Scientist: The binder covers a patch of strands and loops, mixing aromatic, polar and charged side chains, on a DUF2147 domain-containing protein from unclassified Alphaproteobacteria.

The target sequence, possibly a single domain, is: MRWLLAAFLLTAAPAQAAPSYIVGTWFGHGQPEDKSSIYIDRMRADGTWQGEYRACSKGKSSGDQIQTGRWKLDGDILTLGVETVGGQFWPRTDTYKMLAHSATAQKYLSIGRNFVYTPQRVADDFKMPSCELTS

The starting 82-residue minibinder is: PGFSSPKQSLKLTHNGKTVEIPPAEEGPKFDSEKFEENLEELLNSDDDDDLAFAAFILQMVFATYNDEKAREKYKELKEKLE

Folding the sequences together gives this model.
Amino acid sequence: MRWLLAAFLLTAAPAQAAPSYIVGTWFGHGQPEDKSSIYIDRMRADGTWQGEYRACSKGKSSGDQIQTGRWKLDGDILTLGVETVGGQFWPRTDTYKMLAHSATAQKYLSIGRNFVYTPQRVADDFKMPSCELTS
Amino acid sequence: PGFSSPKQSLKLTHNGKTVEIPPAEEGPKFDSEKFEENLEELLNSDDDDDLAFAAFILQMVFATYNDEKAREKYKELKEKLE
Repeated sequence: MRWLLAAFLLTAAPAQAAPSYIVGTWFGHGQPEDKSSIYIDRMRADGTWQGEYRACSKGKSSGDQIQTGRWKLDGDILTLGVETVGGQFWPRTDTYKMLAHSATAQKYLSIGRNFVYTPQRVADDFKMPSCELTS
Repeated sequence: PGFSSPKQSLKLTHNGKTVEIPPAEEGPKFDSEKFEENLEELLNSDDDDDLAFAAFILQMVFATYNDEKAREKYKELKEKLE
């Protein structure tokens, strides 16, 4: 167990490694007003996050964005601390309420924007699809 | 106390054109008038690629600041672009 080796002296490391259903890679479509947009959220067990976003228009990208930061889940409240956007330090905090989850899907509400997202779990090496495939 | 908004500007570049998204003024408040000025060149372009880039920026601004002016302009541009 990779976590147990790192925490042998303290035995507290498994508490940090306690599996959260949110850890993994998730793929979904954007906000209701922007259904042609697609995103990947890579949620790491160490509390880091990378988001990839692609806006599609007529089968090609009109904008790609990579964001990085940290996540924290407290009960059903997910806080996403965005730190960089496109490599630029542009910090903000987004808050979500987790509504439902399974091994393969999750549903959450953006509290400030009142949008519901329903992404699917994908493999950790899943790559952003071509806009031609999403048209 | 759900959200903090950026206190710094963000520059986005596509095809050699750069647009600056201004920082938050007061909590999630955002100077949409200044932002529209910064976006003006793209919004007045005859090039669909420029208009699509403007739509991308507007979507990002709406997602970040929940700005209804940006949301409405985004919808207008997406209809234009079909």

Colleague: Every structure and effect here is a computational prediction, judged at the interface rather than measured. Each round mutates the best binder so far, the template.

Scientist: What happens with p.Phe53Tyr and p.Thr64Lys, both in helix 2?

Colleague: The predicted effect is strongly negative. In the template, Phe53 grazes target Ser62, and Thr64 rests against target Trp90 and Arg92. The variant cannot be placed reliably, so its contacts are unknown. A lysine beside that arginine may be repelled, though the two mutations are not separated.

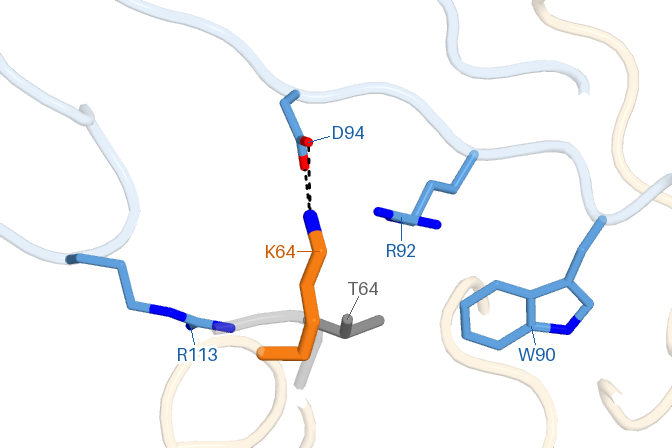
Binder p.Thr64Lys is shown with the old side chain gray, the new one orange, and target Trp90, Arg92, Asp94 and Arg113 blue. Here and below, any dashes link polar atoms that lie close in one sampled model; the discussion ignores those that don't recur across predictions.

Scientist: And p.Phe62Ala in helix 2 with p.Lys78Tyr in helix 3?

Colleague: That design is far less likely to bind, by the model, and has no dependable pose. Binder Phe62 originally meets target Phe115, while binder Lys78 skims target Ser36 and Cys56. Alanine presumably forfeits the aromatic contact, and tyrosine may fit less easily than flexible lysine.

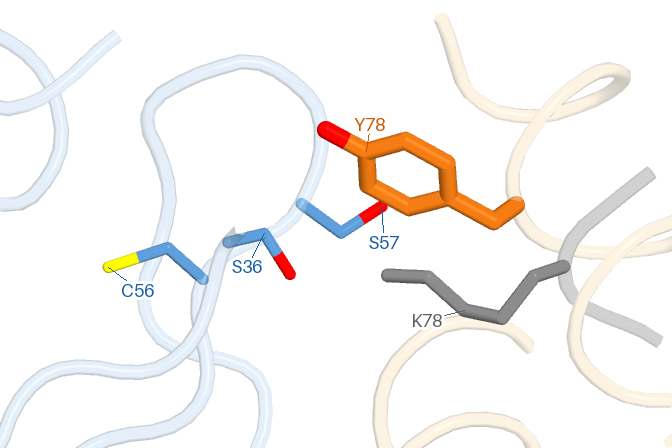
Binder p.Lys78Tyr appears with target Ser36, Cys56 and Ser57.

Scientist: What about p.Ser9His, p.Leu10Arg and p.Ala63Gly?

Colleague: They have a large negative predicted effect, leaving the placement uncertain. Template Ser9, in the opening loop, brushes target Trp90, and the backbone of binder Ala63 in helix 2 hydrogen-bonds to target Arg113. Binder Leu10, on strand 1, nestles against target Val85, Gln88 and Trp90, a largely nonpolar patch that may suit a charged arginine poorly.

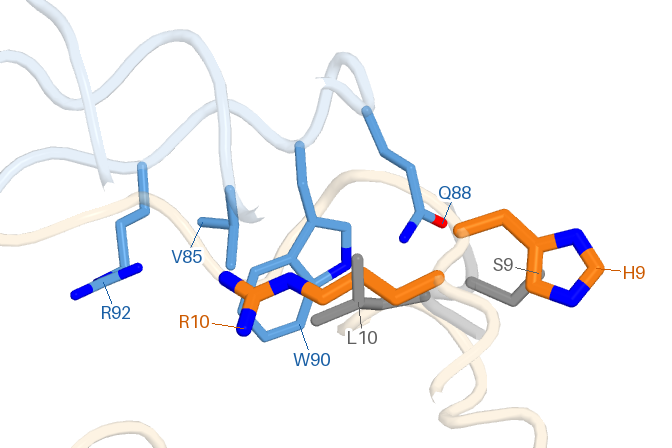
Binder p.Leu10Arg and p.Ser9His are overlaid on the template's pose near target Val85, Gln88 and Trp90.

Scientist: How do p.Phe3Tyr, p.Pro6Gly and p.Leu10Val fare?

Colleague: By the model, binding becomes much less likely, with no trustworthy arrangement. In the template's opening loop, Phe3 contacts target Thr95 and Gly112, and Pro6 lies against target Trp90 and Arg92. Glycine could loosen that loop, and the shorter valine may not reach the patch that leucine covers.

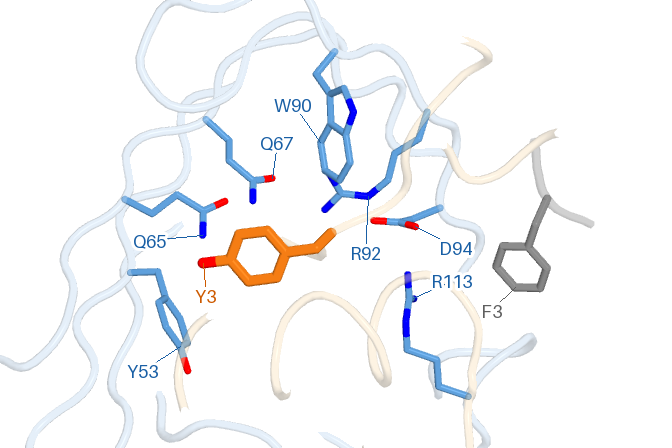
Binder p.Phe3Tyr is superimposed on the template's pose, with target Trp90, Arg92, Asp94 and Arg113.

Scientist: What do p.Tyr74His and p.Lys78Ser do in helix 3?

Colleague: Their predicted effect is negative. Template Tyr74 leans on target Glu33 and Asp34 and hydrogen-bonds to the latter, whereas binder Lys78 makes only glancing contact. Histidine may be too short to keep that bond, but the variant's position is too uncertain to tell.

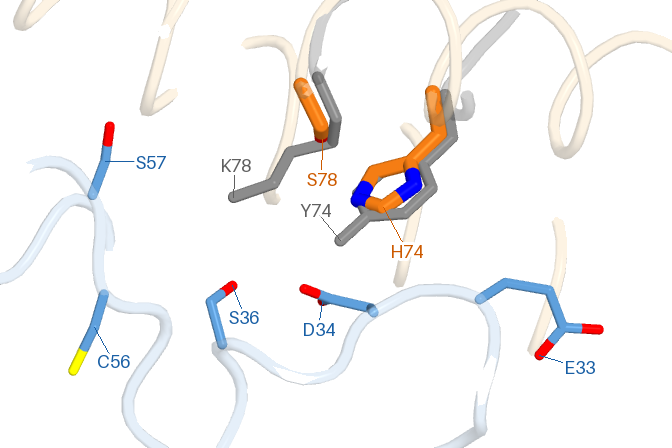
Binder p.Tyr74His and p.Lys78Ser appear with target Glu33, Asp34, Ser36 and Cys56.

Scientist: Suppose the mutations are p.Pro6Gln, p.Gln8Met and p.Leu81Gln.

Colleague: Then the binder is much less likely to bind, by the model. In the template's loop, Gln8 touches target Phe89 and makes a backbone hydrogen bond to target Trp90. Binder Leu81, in helix 3, just reaches target Ser57 and Lys58. No reliable pose emerges, perhaps because the loop loses its rigid proline against that tryptophan.

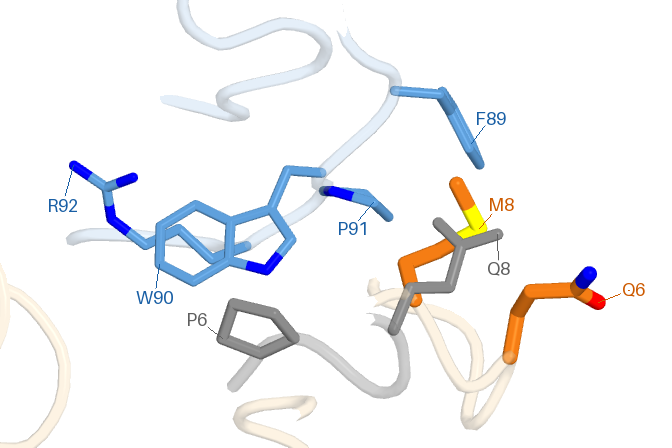
Binder p.Pro6Gln and p.Gln8Met are laid over the template's pose beside target Phe89, Trp90, Pro91 and Arg92.

Scientist: What comes of p.Tyr65Met with p.Tyr74Gln?

Colleague: The predicted effect is heavily negative, and the complex is unresolved. Template Tyr65, in helix 2, sits against target Trp90, and binder Tyr74 bonds to target Asp34. Flexible chains replace both rings, so either loss of flat packing surface could matter.

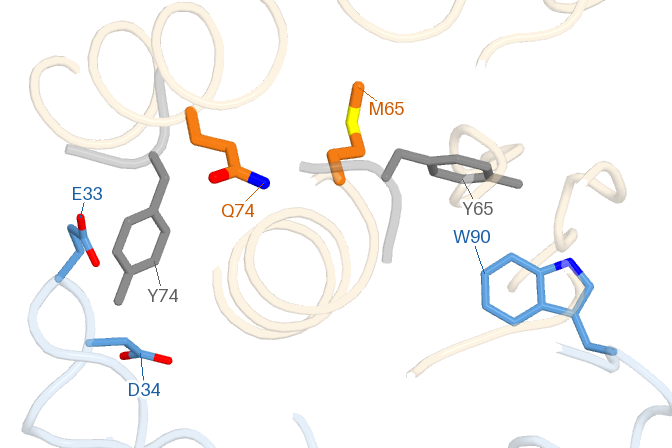
Binder p.Tyr74Gln and p.Tyr65Met are overlaid on the template's pose with target Glu33, Asp34 and Trp90.

Scientist: And a round with p.Ser5Asn, p.Leu10Trp and p.Met60Leu?

Colleague: The model makes binding far less likely and finds no convincing placement. The template's loop residue Ser5 hardly meets target Pro91, while its Met60, in helix 2, contacts target Gln65. Tryptophan may overfill the space at binder position 10, and branched leucine may adapt less readily than methionine.

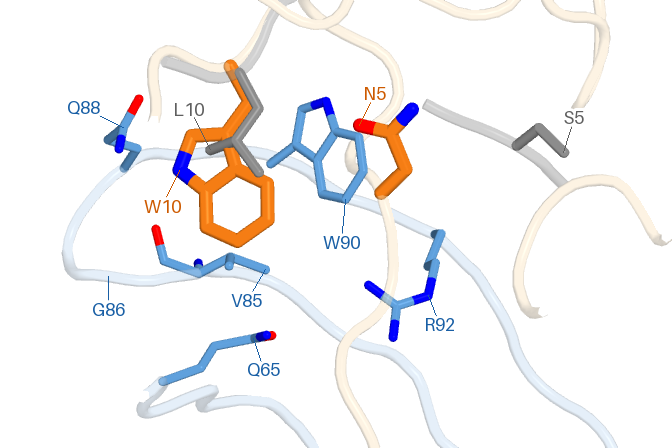
Binder p.Leu10Trp and p.Ser5Asn are superimposed on the template's pose near target Val85, Gln88 and Trp90.

Scientist: What about p.Asp49Ala, p.Ala63Gln and p.Leu81Glu?

Colleague: The predicted effect is strongly positive, and this becomes the template. Where leucine only grazed, binder Glu81 settles against target Ser57 and Lys58 and hydrogen-bonds to the serine. An acid plausibly suits that polar, positively charged loop. Binder Gln63 keeps the backbone bond to target Arg113 and adds packing against it. Binder Ala49, in helix 2, stays peripheral, brushing target Lys60 and now Ser61.

Elsewhere, binder His14 gains a hydrogen bond to the backbone of target Ser62, and binder Asp48 trades its salt bridge with target Lys58 for packing against that residue and target Lys60. Binder Phe56 and Tyr65 lose their packing with target Gly63 and Trp90, respectively. No single mutation can take the credit.

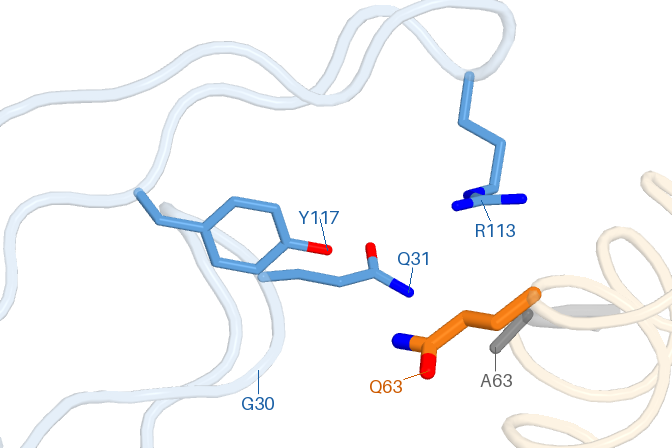
Binder p.Ala63Gln appears with target Gly30, Gln31, Arg113 and Tyr117.

Scientist: On that template, how do p.Gln8Trp, p.Lys11Arg and p.Leu51Phe fare?

Colleague: The result is less likely to bind, by the model. Binder Trp8 keeps glutamine's hydrogen bonds to target Phe89 and Trp90 and adds packing against target Phe89 and Pro91. Binder Arg11, on strand 1, retains the backbone bond to target Gln88, and position 51 in the binder's helix 2 still only skims target Ser57. Helix 2 gains contacts with target Asp34, Ala55 and Gln65, but its Ala52 loses packing with target Ser57 and Ser61. These mixed changes do not clearly explain the decline.

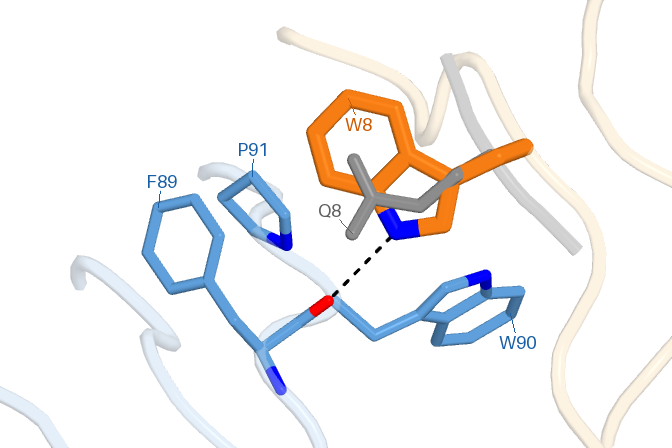
Binder p.Gln8Trp is drawn beside target Phe89, Trp90 and Pro91.

Scientist: What follows from p.Leu10Ile and p.Ala52Asp?

Colleague: A large negative predicted effect, with no reliable pose. Template Ala52 tucks against target Cys56, Ser57, Ser61 and Ser62, where a larger, charged aspartate may lack room and water. Isoleucine's different branching could also disturb packing against target Val85 and Trp90.

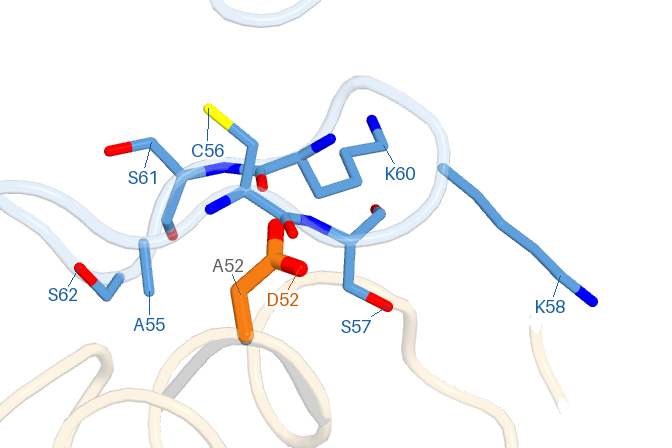
Binder p.Ala52Asp is laid over the template's pose among target Cys56, Ser57, Ser61 and Ser62.

Scientist: And p.Gln8Tyr with p.Tyr74Ser?

Colleague: That pair leaves the design far less likely to bind, by the model, and its placement unclear. Template Gln8 bonds to target Phe89 and Trp90, while binder Tyr74 both touches and hydrogen-bonds to target Asp34. Serine has a hydroxyl but probably lacks the reach, although the loop mutation may contribute too.

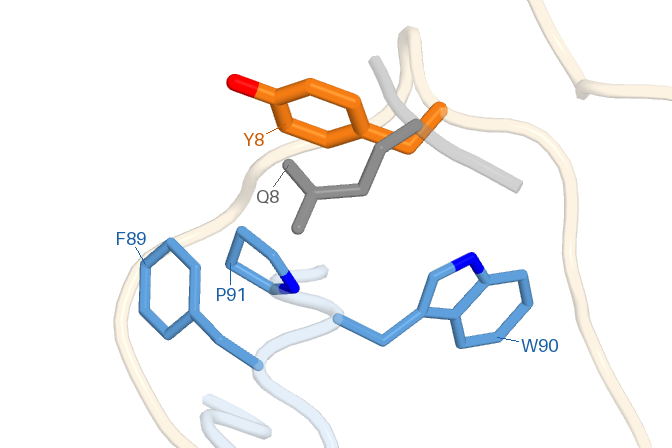
Binder p.Gln8Tyr is overlaid on the template's pose beside target Phe89, Trp90 and Pro91.

Scientist: What happens with p.Ser9Pro and p.Phe56Met?

Colleague: Binding is more likely, by the model, so both mutations join the template. In helix 2, binder Met56 keeps phenylalanine's contacts with target Ser62 and Gln65 and adds target Tyr53, perhaps because a flexible chain follows this surface better. Binder Pro9 lightly touches target Gln88 as well as Trp90, and may stiffen the loop. Binder Met60 and Arg71 gain packing with target Gln65 and Phe115, respectively, while binder Gln63 loses its packing with target Arg113. Either mutation could account for the gain.

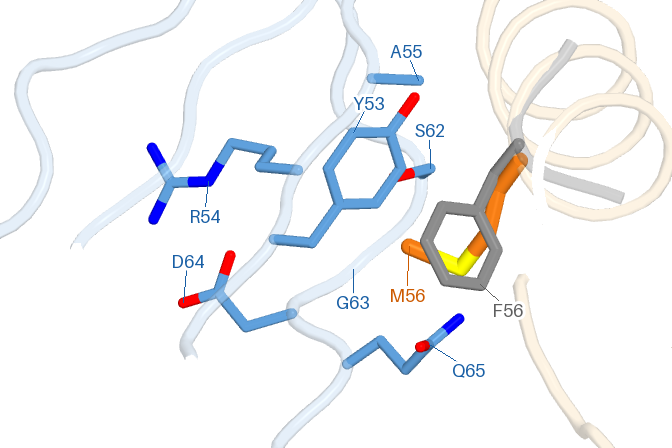
Binder p.Phe56Met appears with target Tyr53, Ser62 and Gln65.

Scientist: How about p.Ala55Met and p.Met60Phe in helix 2?

Colleague: Here the predicted effect is negative. Binder position 55 still only grazes the target's own Ala55, and binder Phe60 meets target Gln65, Val85 and Trp90, as methionine does. Binder Gln63 gains a hydrogen bond to target Tyr117, and binder Lys78 swaps its bond to the backbone of target Cys56 for a salt bridge with target Asp34. However, binder Ile21 and Phe62 lose packing with target Trp90 and Arg113, respectively, so the added bulk may shift the fit.

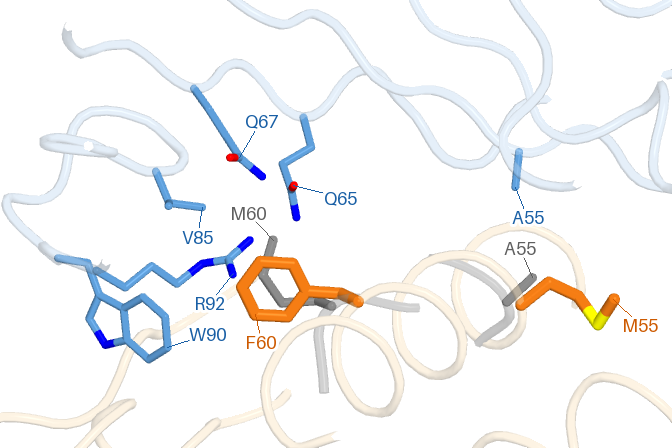
Binder p.Met60Phe and p.Ala55Met are drawn with target Ala55, Gln65, Val85 and Trp90.

Scientist: What do p.His14Asn in strand 1 and p.Leu39Ile in helix 1 do?

Colleague: They make the design less likely to bind, by the model. Template His14 hydrogen-bonds to the backbones of target Ser61 and Ser62 and rests against the latter. The smaller asparagine keeps only the bond to target Ser62, which may explain the decline. Binder position 39 has no persistent target contact either way. Binder Phe53 gains packing with target Ser62, but binder Ile21 and Ala52 lose it with target Trp90 and Ser61, respectively.

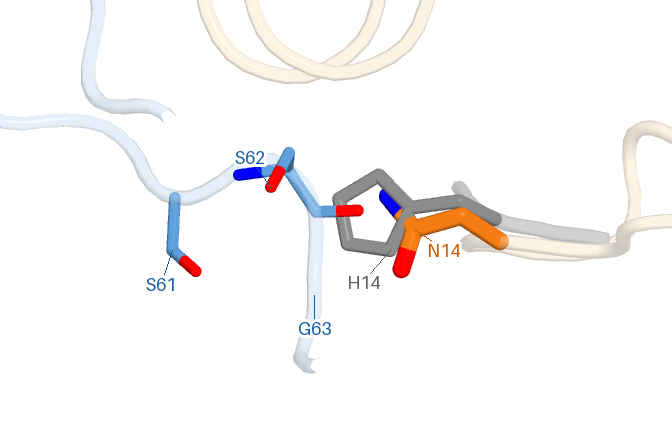
Binder p.His14Asn appears beside target Ser61, Ser62 and Gly63.

Scientist: And p.Phe3Ser, p.Pro6Leu and p.Ala52Leu?

Colleague: Their predicted effect is strongly negative, with no dependable complex. Template Phe3 and Pro6 lie against target Thr93 and Trp90, respectively, and both rings are removed. Leucine may also be too large for alanine's niche against the target loop around Ser57.

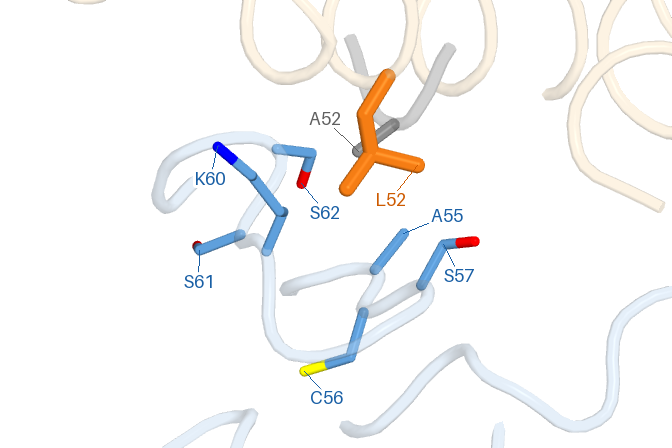
Binder p.Ala52Leu is drawn among target Cys56, Ser57, Ser61 and Ser62.

Scientist: Which design comes out best overall?

Colleague: The template carrying p.Ser9Pro, p.Asp49Ala, p.Phe56Met, p.Ala63Gln and p.Leu81Glu. By the model, it is far more likely to bind than the starting design, and its interface is confidently predicted.

Its sequence is: PGFSSPKQPLKLTHNGKTVEIPPAEEGPKFDSEKFEENLEELLNSDDDADLAFAAMILQMVFQTYNDEKAREKYKELKEKEE

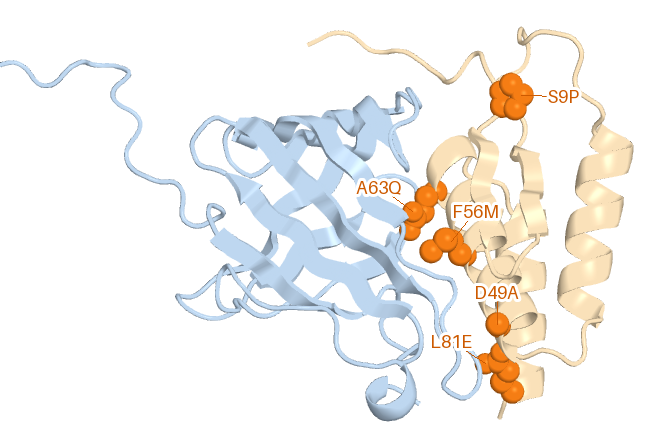
The whole final complex shows the target in pale blue and the binder in pale orange, with side chains that differ from the start as orange spheres.

Scientist: So what does this target want from a binder?

Colleague: Mutations always come in groups here, so preferences at single positions are inferences. The predictions favor surrounding target Trp90 with largely nonpolar side chains: binder Pro6, Leu10, Ile21, Met60, Thr64 and Tyr65. They also favor a flexible binder Met56 against target Tyr53, an aromatic binder Phe62 against target Phe115, and the long reach of binder Tyr74 to target Asp34.

Along the target loop from Cys56 to Ser62, they favor a small binder Ala52, with binder His14, Lys78 and Glu81 supplying hydrogen bonds. They disfavor designs that put bulk or charge at binder position 52, replace its Leu10 or Pro6, or shorten its Tyr74. Larger aromatics at binder positions 8 and 60 also look best avoided, even when the predicted contacts there are kept or extended.